The target is DNA polymerase III subunit chi from a Porticoccaceae bacterium.

Target sequence: MTRIDFKKFNNNEVCISGFIYNFIKSNYLRKNPVLCLVPSEEIKEKISNILWTQEPASFLPHSTSRTKELINISDKPEPLDHSNLLINFNEKSCDWFSRFDSVTEIIISDPTNIKAKQKSYTHYKRFGYEVAFEDLTVINS

Starting minibinder: GLRVEVTIDEDSGNEVITFYNDGMTLILEVDEDGDYVATVIDPDDNEYEYIINDEIAEYFRSVASQ

Predicted structure:
Amino acid sequence: MTRIDFKKFNNNEVCISGFIYNFIKSNYLRKNPVLCLVPSEEIKEKISNILWTQEPASFLPHSTSRTKELINISDKPEPLDHSNLLINFNEKSCDWFSRFDSVTEIIISDPTNIKAKQKSYTHYKRFGYEVAFEDLTVINS
Amino acid sequence: GLRVEVTIDEDSGNEVITFYNDGMTLILEVDEDGDYVATVIDPDDNEYEYIINDEIAEYFRSVASQ
Repeated sequence: MTRIDFKKFNNNEVCISGFIYNFIKSNYLRKNPVLCLVPSEEIKEKISNILWTQEPASFLPHSTSRTKELINISDKPEPLDHSNLLINFNEKSCDWFSRFDSVTEIIISDPTNIKAKQKSYTHYKRFGYEVAFEDLTVINS
Repeated sequence: GLRVEVTIDEDSGNEVITFYNDGMTLILEVDEDGDYVATVIDPDDNEYEYIINDEIAEYFRSVASQ
């Protein structure tokens, strides 16, 4: 049964970048495939830049196209033959989330995003999924 | 830590910059069309080749000059 994990961040881009890089890198080193689902080409490029240039020089292999690699970043609503880890930057939950071993829902400190993610949280809980929550907004205080 | 080597490709005369970090290798070079090509070799010897944009390439060239 899919494990659901919500991770909440403040508006600190440095905090989000560091977490995302380390999270994806740790999965890459374990050879656990990652699909990172994003809402736009702009965010796709931002995540890709993080994987290339995060401290000191990371150059983590990934694809931003439909070509499947261990790490894919996609702005299209399709699973690209992934079934392991889904990282969801979209506001809405993914309809095909249950094909994945685990889903990480990213919450940013934007009122619209928070509201949409609260709906997703209630949805997962109502259908009986085990849902974890981690508040990462306090790590930088 | 990070180790950087700068060499010259004998055939083209172009600069080749190689980065080593955490068992990962990046080879940065310019192809005949003037595009930046990044070849990444992971700890398992898997090889990936990418055309990278000027912003990413300039970042790595800046790192190499430090």

Every structure and outcome here is a computer prediction of the interface, and none has been measured in a lab.

Problem: Binder Leu26, on the third strand, rests against target Phe59. What happens when a candidate changes Leu26 to Ile?

Solution: It ranks far worse, and no reliable bound arrangement emerges. Isoleucine is just as hydrophobic but branches closer to the backbone, so this spot probably depends on shape.

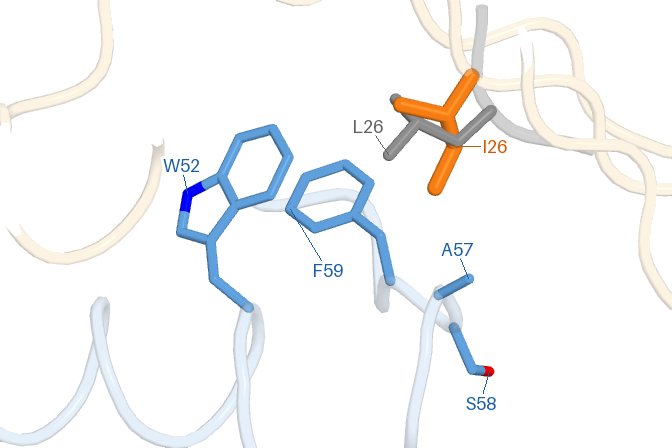
Leu26 to Ile near target Trp52 and Phe59, with the old side chain gray, the new one orange and target residues blue. In every panel, a dashed line is a polar contact in that particular model; a bond that most other predictions lack is treated as absent in the text.

Problem: Binder Tyr50, on the fifth strand, lies against target Trp52, Pro61, His62 and Glu69, hydrogen bonding to Glu69 and the His62 backbone. How does Tyr50 to His fare?

Solution: The edit is expected to reduce affinity. Histidine retains the hydrogen bonds but packs only against Trp52, suggesting that the larger ring's coverage matters.

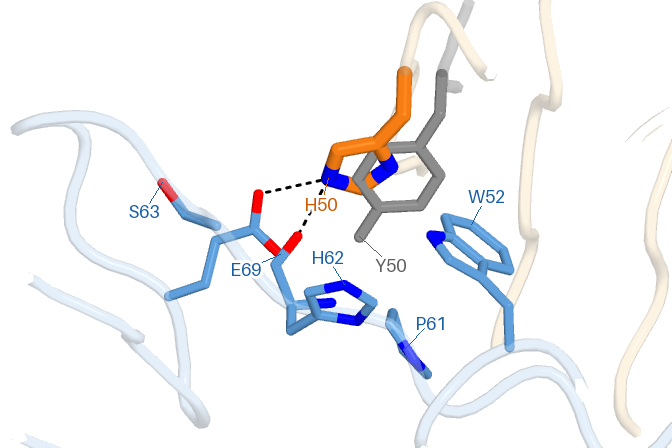
Tyr50 to His beside target Trp52, Pro61, His62 and Glu69.

Problem: What about Tyr50 to Asn, at the same binder position spanning target Trp52, Pro61, His62 and Glu69?

Solution: This candidate ranks much worse. Asparagine touches only Trp52, and salt bridges to target Lys25 and Lys31 disappear elsewhere. It seems too short to supply tyrosine's packing or hydrogen bonds.

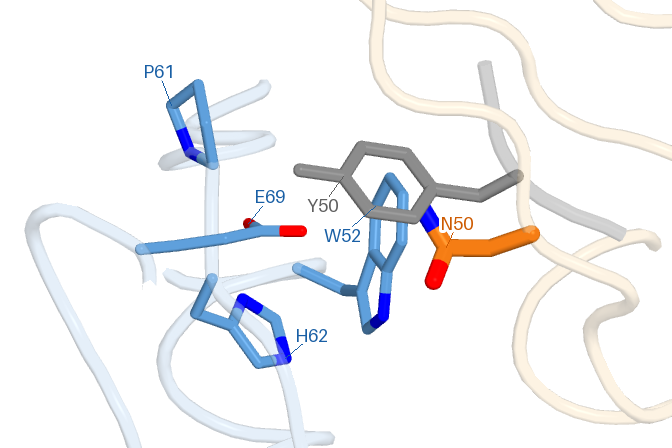
Tyr50 to Asn with target Trp52, Pro61, His62 and Glu69.

Problem: Phe60, in the binder's helix, nestles among target Trp52, Ala57 and Phe59. What does Phe60 to Gln do?

Solution: It is predicted to be very harmful. Glutamine hydrogen bonds to the backbone of Trp52 and Ala57 but gives up the packing, apparently a poor trade in such hydrophobic surroundings.

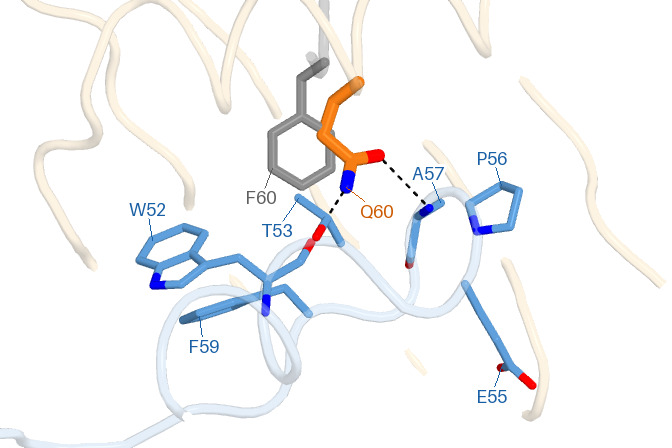
Phe60 to Gln among target Trp52, Ala57 and Phe59.

Problem: How does Phe60 to His compare, putting a different binder ring beside target Trp52, Ala57 and Phe59?

Solution: It ranks worse than the working design. Histidine touches Ala57 and hydrogen bonds to the backbone of Trp52 and Ser58, but no longer packs against either aromatic neighbor. A polar ring is probably only a partial substitute.

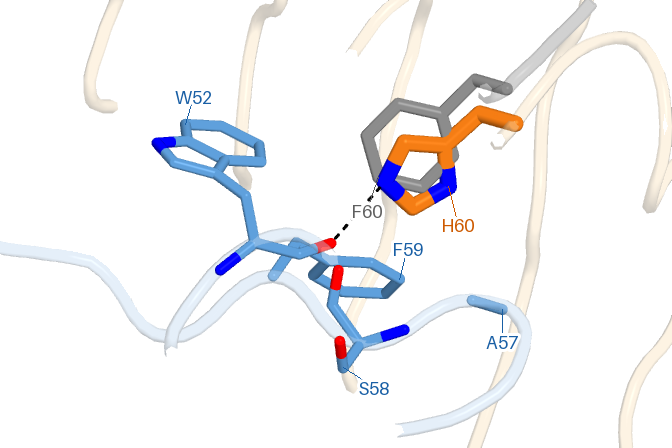
Phe60 to His with target Trp52, Ala57, Ser58 and Phe59.

Problem: Tyr59, in the binder's helix, leans on target Thr53 and hydrogen bonds to the backbone of Thr53 and Pro56. What follows from Tyr59 to Lys?

Solution: The edit is predicted to be harmless, though it is not kept. Lysine still touches Thr53 but loses the hydrogen bonds. These may be dispensable, or offset by new packing nearby, such as binder Val63 against target Pro56.

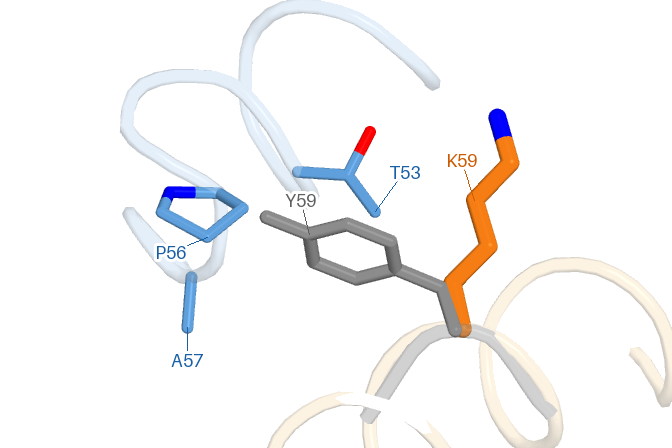
Tyr59 to Lys near target Thr53 and Pro56.

Problem: In a binder loop, Asn21 touches target Phe59 and hydrogen bonds to the Ala57 backbone. What is the effect of Asn21 to Lys?

Solution: Predicted affinity falls. Lysine stays against Phe59 but bonds to the Pro56 backbone instead, while binder Asp42 loses its packing on target Tyr28 and its salt bridge to Lys31. The longer side chain may shift how the binder sits.

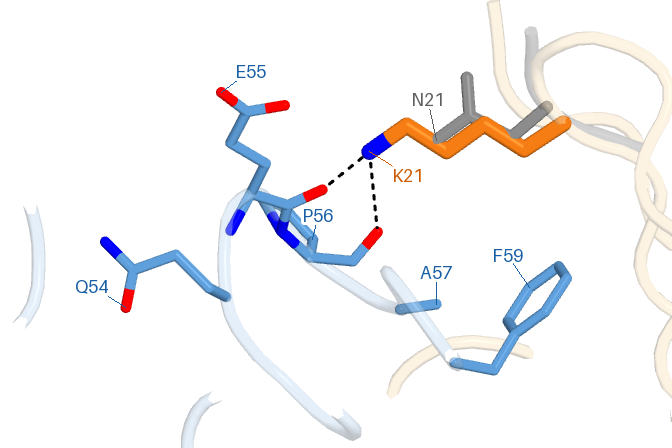
Asn21 to Lys beside target Pro56, Ala57 and Phe59.

Problem: Binder Thr25, on the third strand, only grazes target Phe59. Does Thr25 to Val change anything?

Solution: The ranking is about level, and the working design stays. Valine is similar in shape and just as peripheral, so the lost hydroxyl probably contributes little.

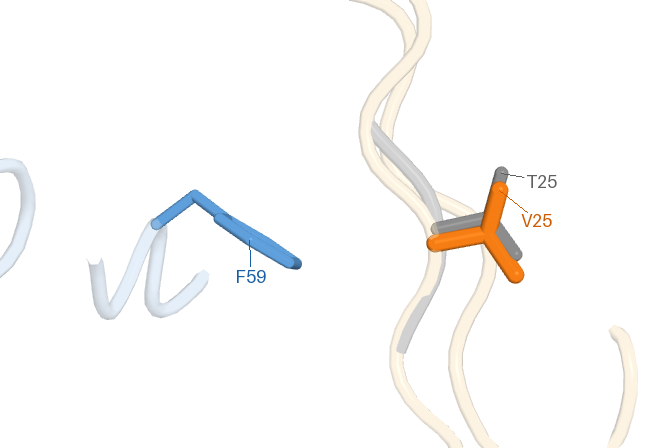
Thr25 to Val near target Phe59.

Problem: Asp44, in a binder loop, forms a salt bridge with target Lys31. What comes of Asp44 to Pro?

Solution: The candidate ranks better and becomes the working design. Proline makes no lasting target contact, and binder Phe19 eases away from target Phe59, so contacts do not explain the gain. Proline may stiffen the loop in a useful shape.

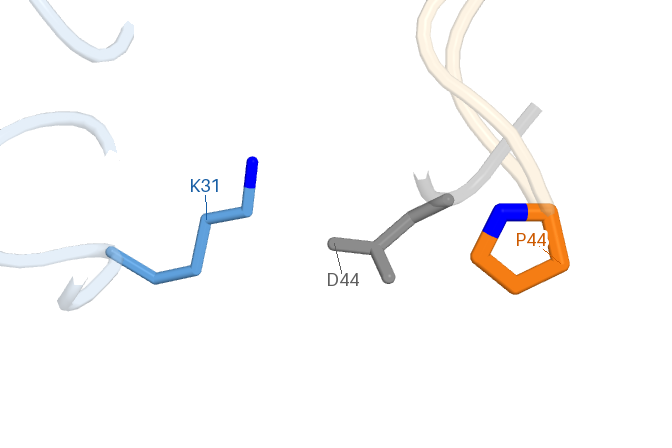
Asp44 to Pro near target Lys31.

Problem: Met24, in another binder loop, now reaches target Tyr28, Phe59 and Pro61. How does Met24 to Ser perform?

Solution: A large drop in affinity is expected, and the binder finds no convincing position on the target. Small, polar serine presumably cannot span these rings.

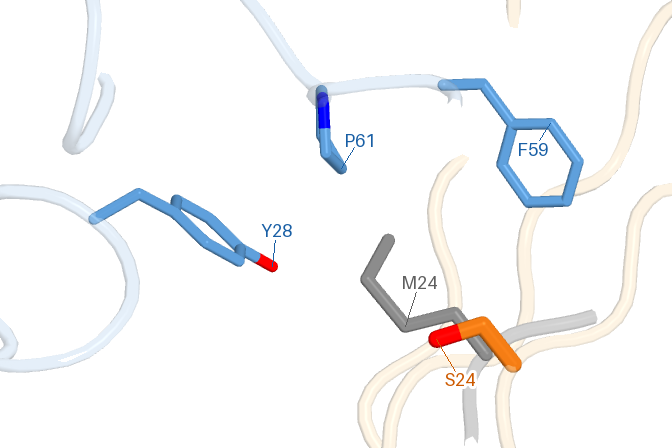
Met24 to Ser with target Tyr28, Phe59 and Pro61.

Problem: Binder Phe60 sits against target Trp52 and Ala57 in the working design. What does Phe60 to Asn bring?

Solution: It ranks far worse, with no dependable model of the complex. All the polar replacements tried here fall short, which points to a need for hydrophobic bulk.

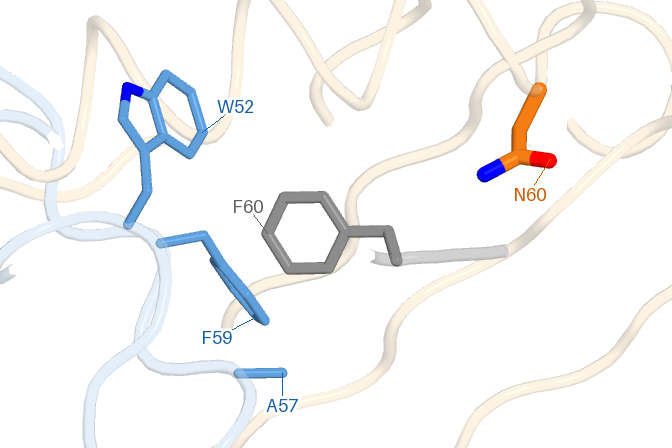
Phe60 to Asn, overlaid on the earlier design's pose, with target Trp52, Ala57 and Phe59.

Problem: How does Met24 to Ile play out where the binder meets target Tyr28, Phe59 and Pro61?

Solution: This edit is predicted to be strongly harmful. Isoleucine holds on to Phe59 but misses Tyr28 and Pro61. Hydrophobicity alone appears insufficient without methionine's length and flexibility.

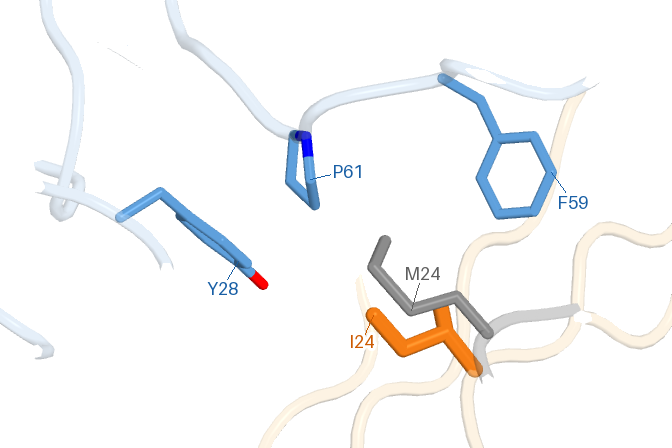
Met24 to Ile beside target Tyr28, Phe59 and Pro61.

Problem: Binder Tyr50 covers target Trp52, Pro61 and Glu69, and hydrogen bonds to Glu69 and the His62 backbone. What happens with Tyr50 to Arg?

Solution: The candidate ranks much worse, and its placement is uncertain. Arginine could in principle pair with Glu69, but a flexible, charged chain probably cannot replace the broad aromatic ring.

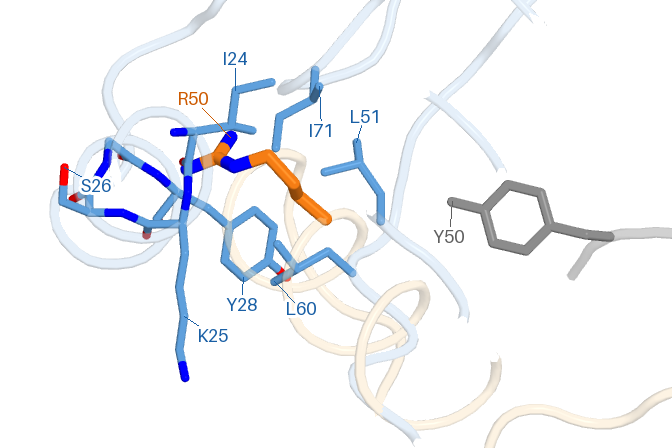
Tyr50 to Arg, overlaid on the earlier design's pose, with target residues including Tyr28, Leu51, Leu60 and Ile71.

Problem: Binder Tyr59 now packs against target Thr53 and Pro56 and hydrogen bonds to their backbone. What is the result of Tyr59 to His?

Solution: The edit is expected to enhance affinity and joins Pro44 in the working design. Histidine preserves the packing while bonding to the backbone of Glu55 and Pro56. Its compact polar ring may fit this turn more neatly than either tyrosine or lysine.

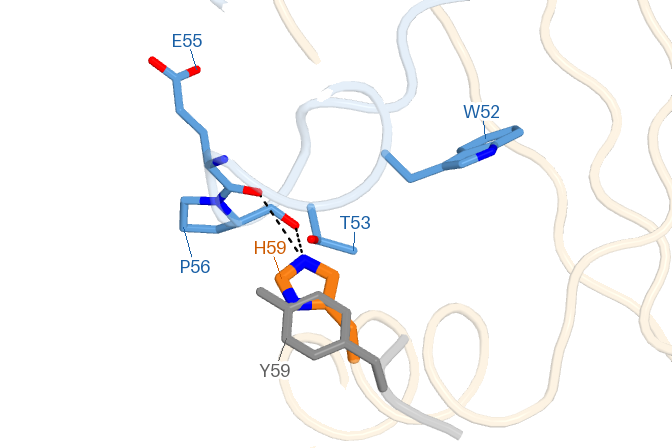
Tyr59 to His with target Thr53, Glu55 and Pro56.

Problem: Binder Phe19, on the second strand, now just brushes target Phe59. Where does Phe19 to Val lead?

Solution: The ranking hardly moves, so phenylalanine stays. Valine contacts target Ala57 and Phe59, but binder Leu2 leaves Ala57 and binder Tyr50 stops packing against target Glu69. The gains and losses may cancel.

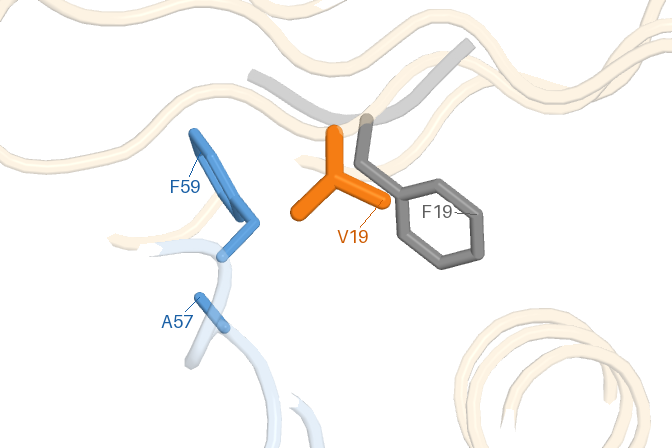
Phe19 to Val near target Ala57 and Phe59.

Problem: Gly23, in a binder loop, has no persistent contact with the target. What does Gly23 to Asp do?

Solution: It is predicted to be helpful and is carried forward. Aspartate reaches target Leu29, although binder Asn21 stops packing against target Ala57 and binder Met24 leaves target Phe59. The new contact may contribute, but a charged residue is an unusual partner for leucine, so a steadier loop is also plausible.

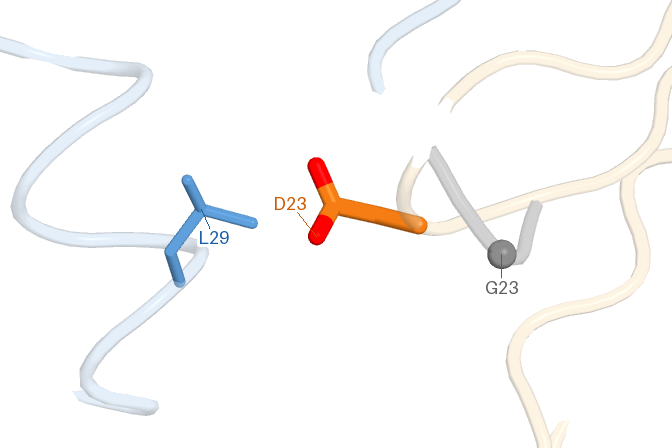
Gly23 to Asp beside target Leu29.

Problem: Binder Met24 now lies against target Tyr28 and Pro61. How does Met24 to Val fare?

Solution: It ranks far worse. Valine touches only target Phe59, and the neighboring binder Asp23 loses target Leu29. Like serine and isoleucine, valine seems to lack the necessary reach.

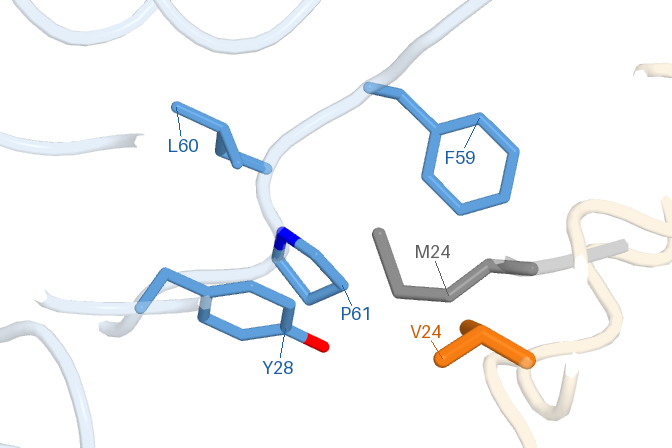
Met24 to Val with target Tyr28, Phe59 and Pro61.

Problem: Binder Ile52, on the fifth strand, presses against target Trp52. What follows from Ile52 to Met?

Solution: Affinity is expected to decline. Methionine still meets Trp52, but binder Ala38 loses that residue, and binder Tyr50 and Ile56 stop packing against target His62 and Thr53, respectively. The longer chain may unsettle its neighbors.

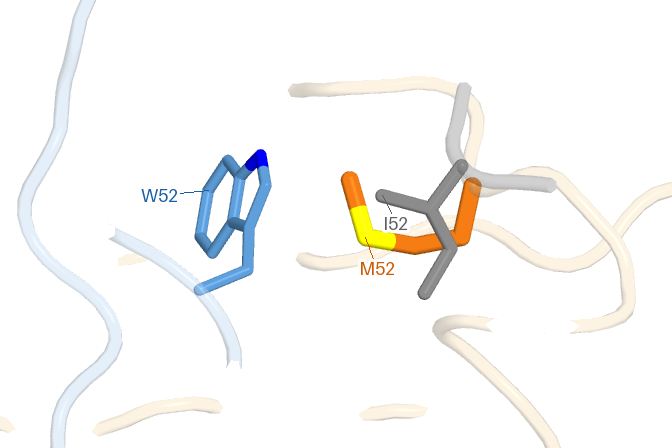
Ile52 to Met against target Trp52.

The best design combines Asp44 to Pro, Tyr59 to His and Gly23 to Asp. It ranks far better than the start, and its interface is predicted with confidence.

Final sequence: GLRVEVTIDEDSGNEVITFYNDDMTLILEVDEDGDYVATVIDPPDNEYEYIINDEIAEHFRSVASQ

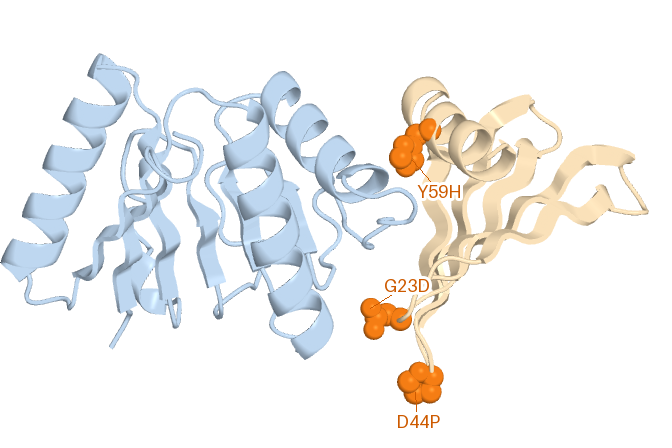
The whole final complex, with the target pale blue, the binder pale orange and side chains that differ from the start as orange spheres.

The predictions favor a binder that closely covers target Trp52, Phe59 and Pro61. On the binder, that means a large hydrophobic ring at Phe60, leucine's shape at Leu26 and a branched side chain at Ile52, with contacts from Ala38, Val40 and Ile56 alongside. Binder Tyr50 supplies a broad ring plus hydrogen bonds to target His62 and Glu69, while binder Met24 provides a long reach to target Tyr28 and Pro61.

Around that patch, the models prefer compact polar binder residues facing the target backbone, with Asn21 at Ala57 and His59 at Glu55 and Pro56. They also favor Asp23 and Pro44 in the binder's loops, and tolerate valine at binder positions 19 and 25. The edits they disfavor trade aromatic packing for polar groups, shorten binder Met24, lengthen binder Asn21 or reshape a well-fitted hydrophobic side chain.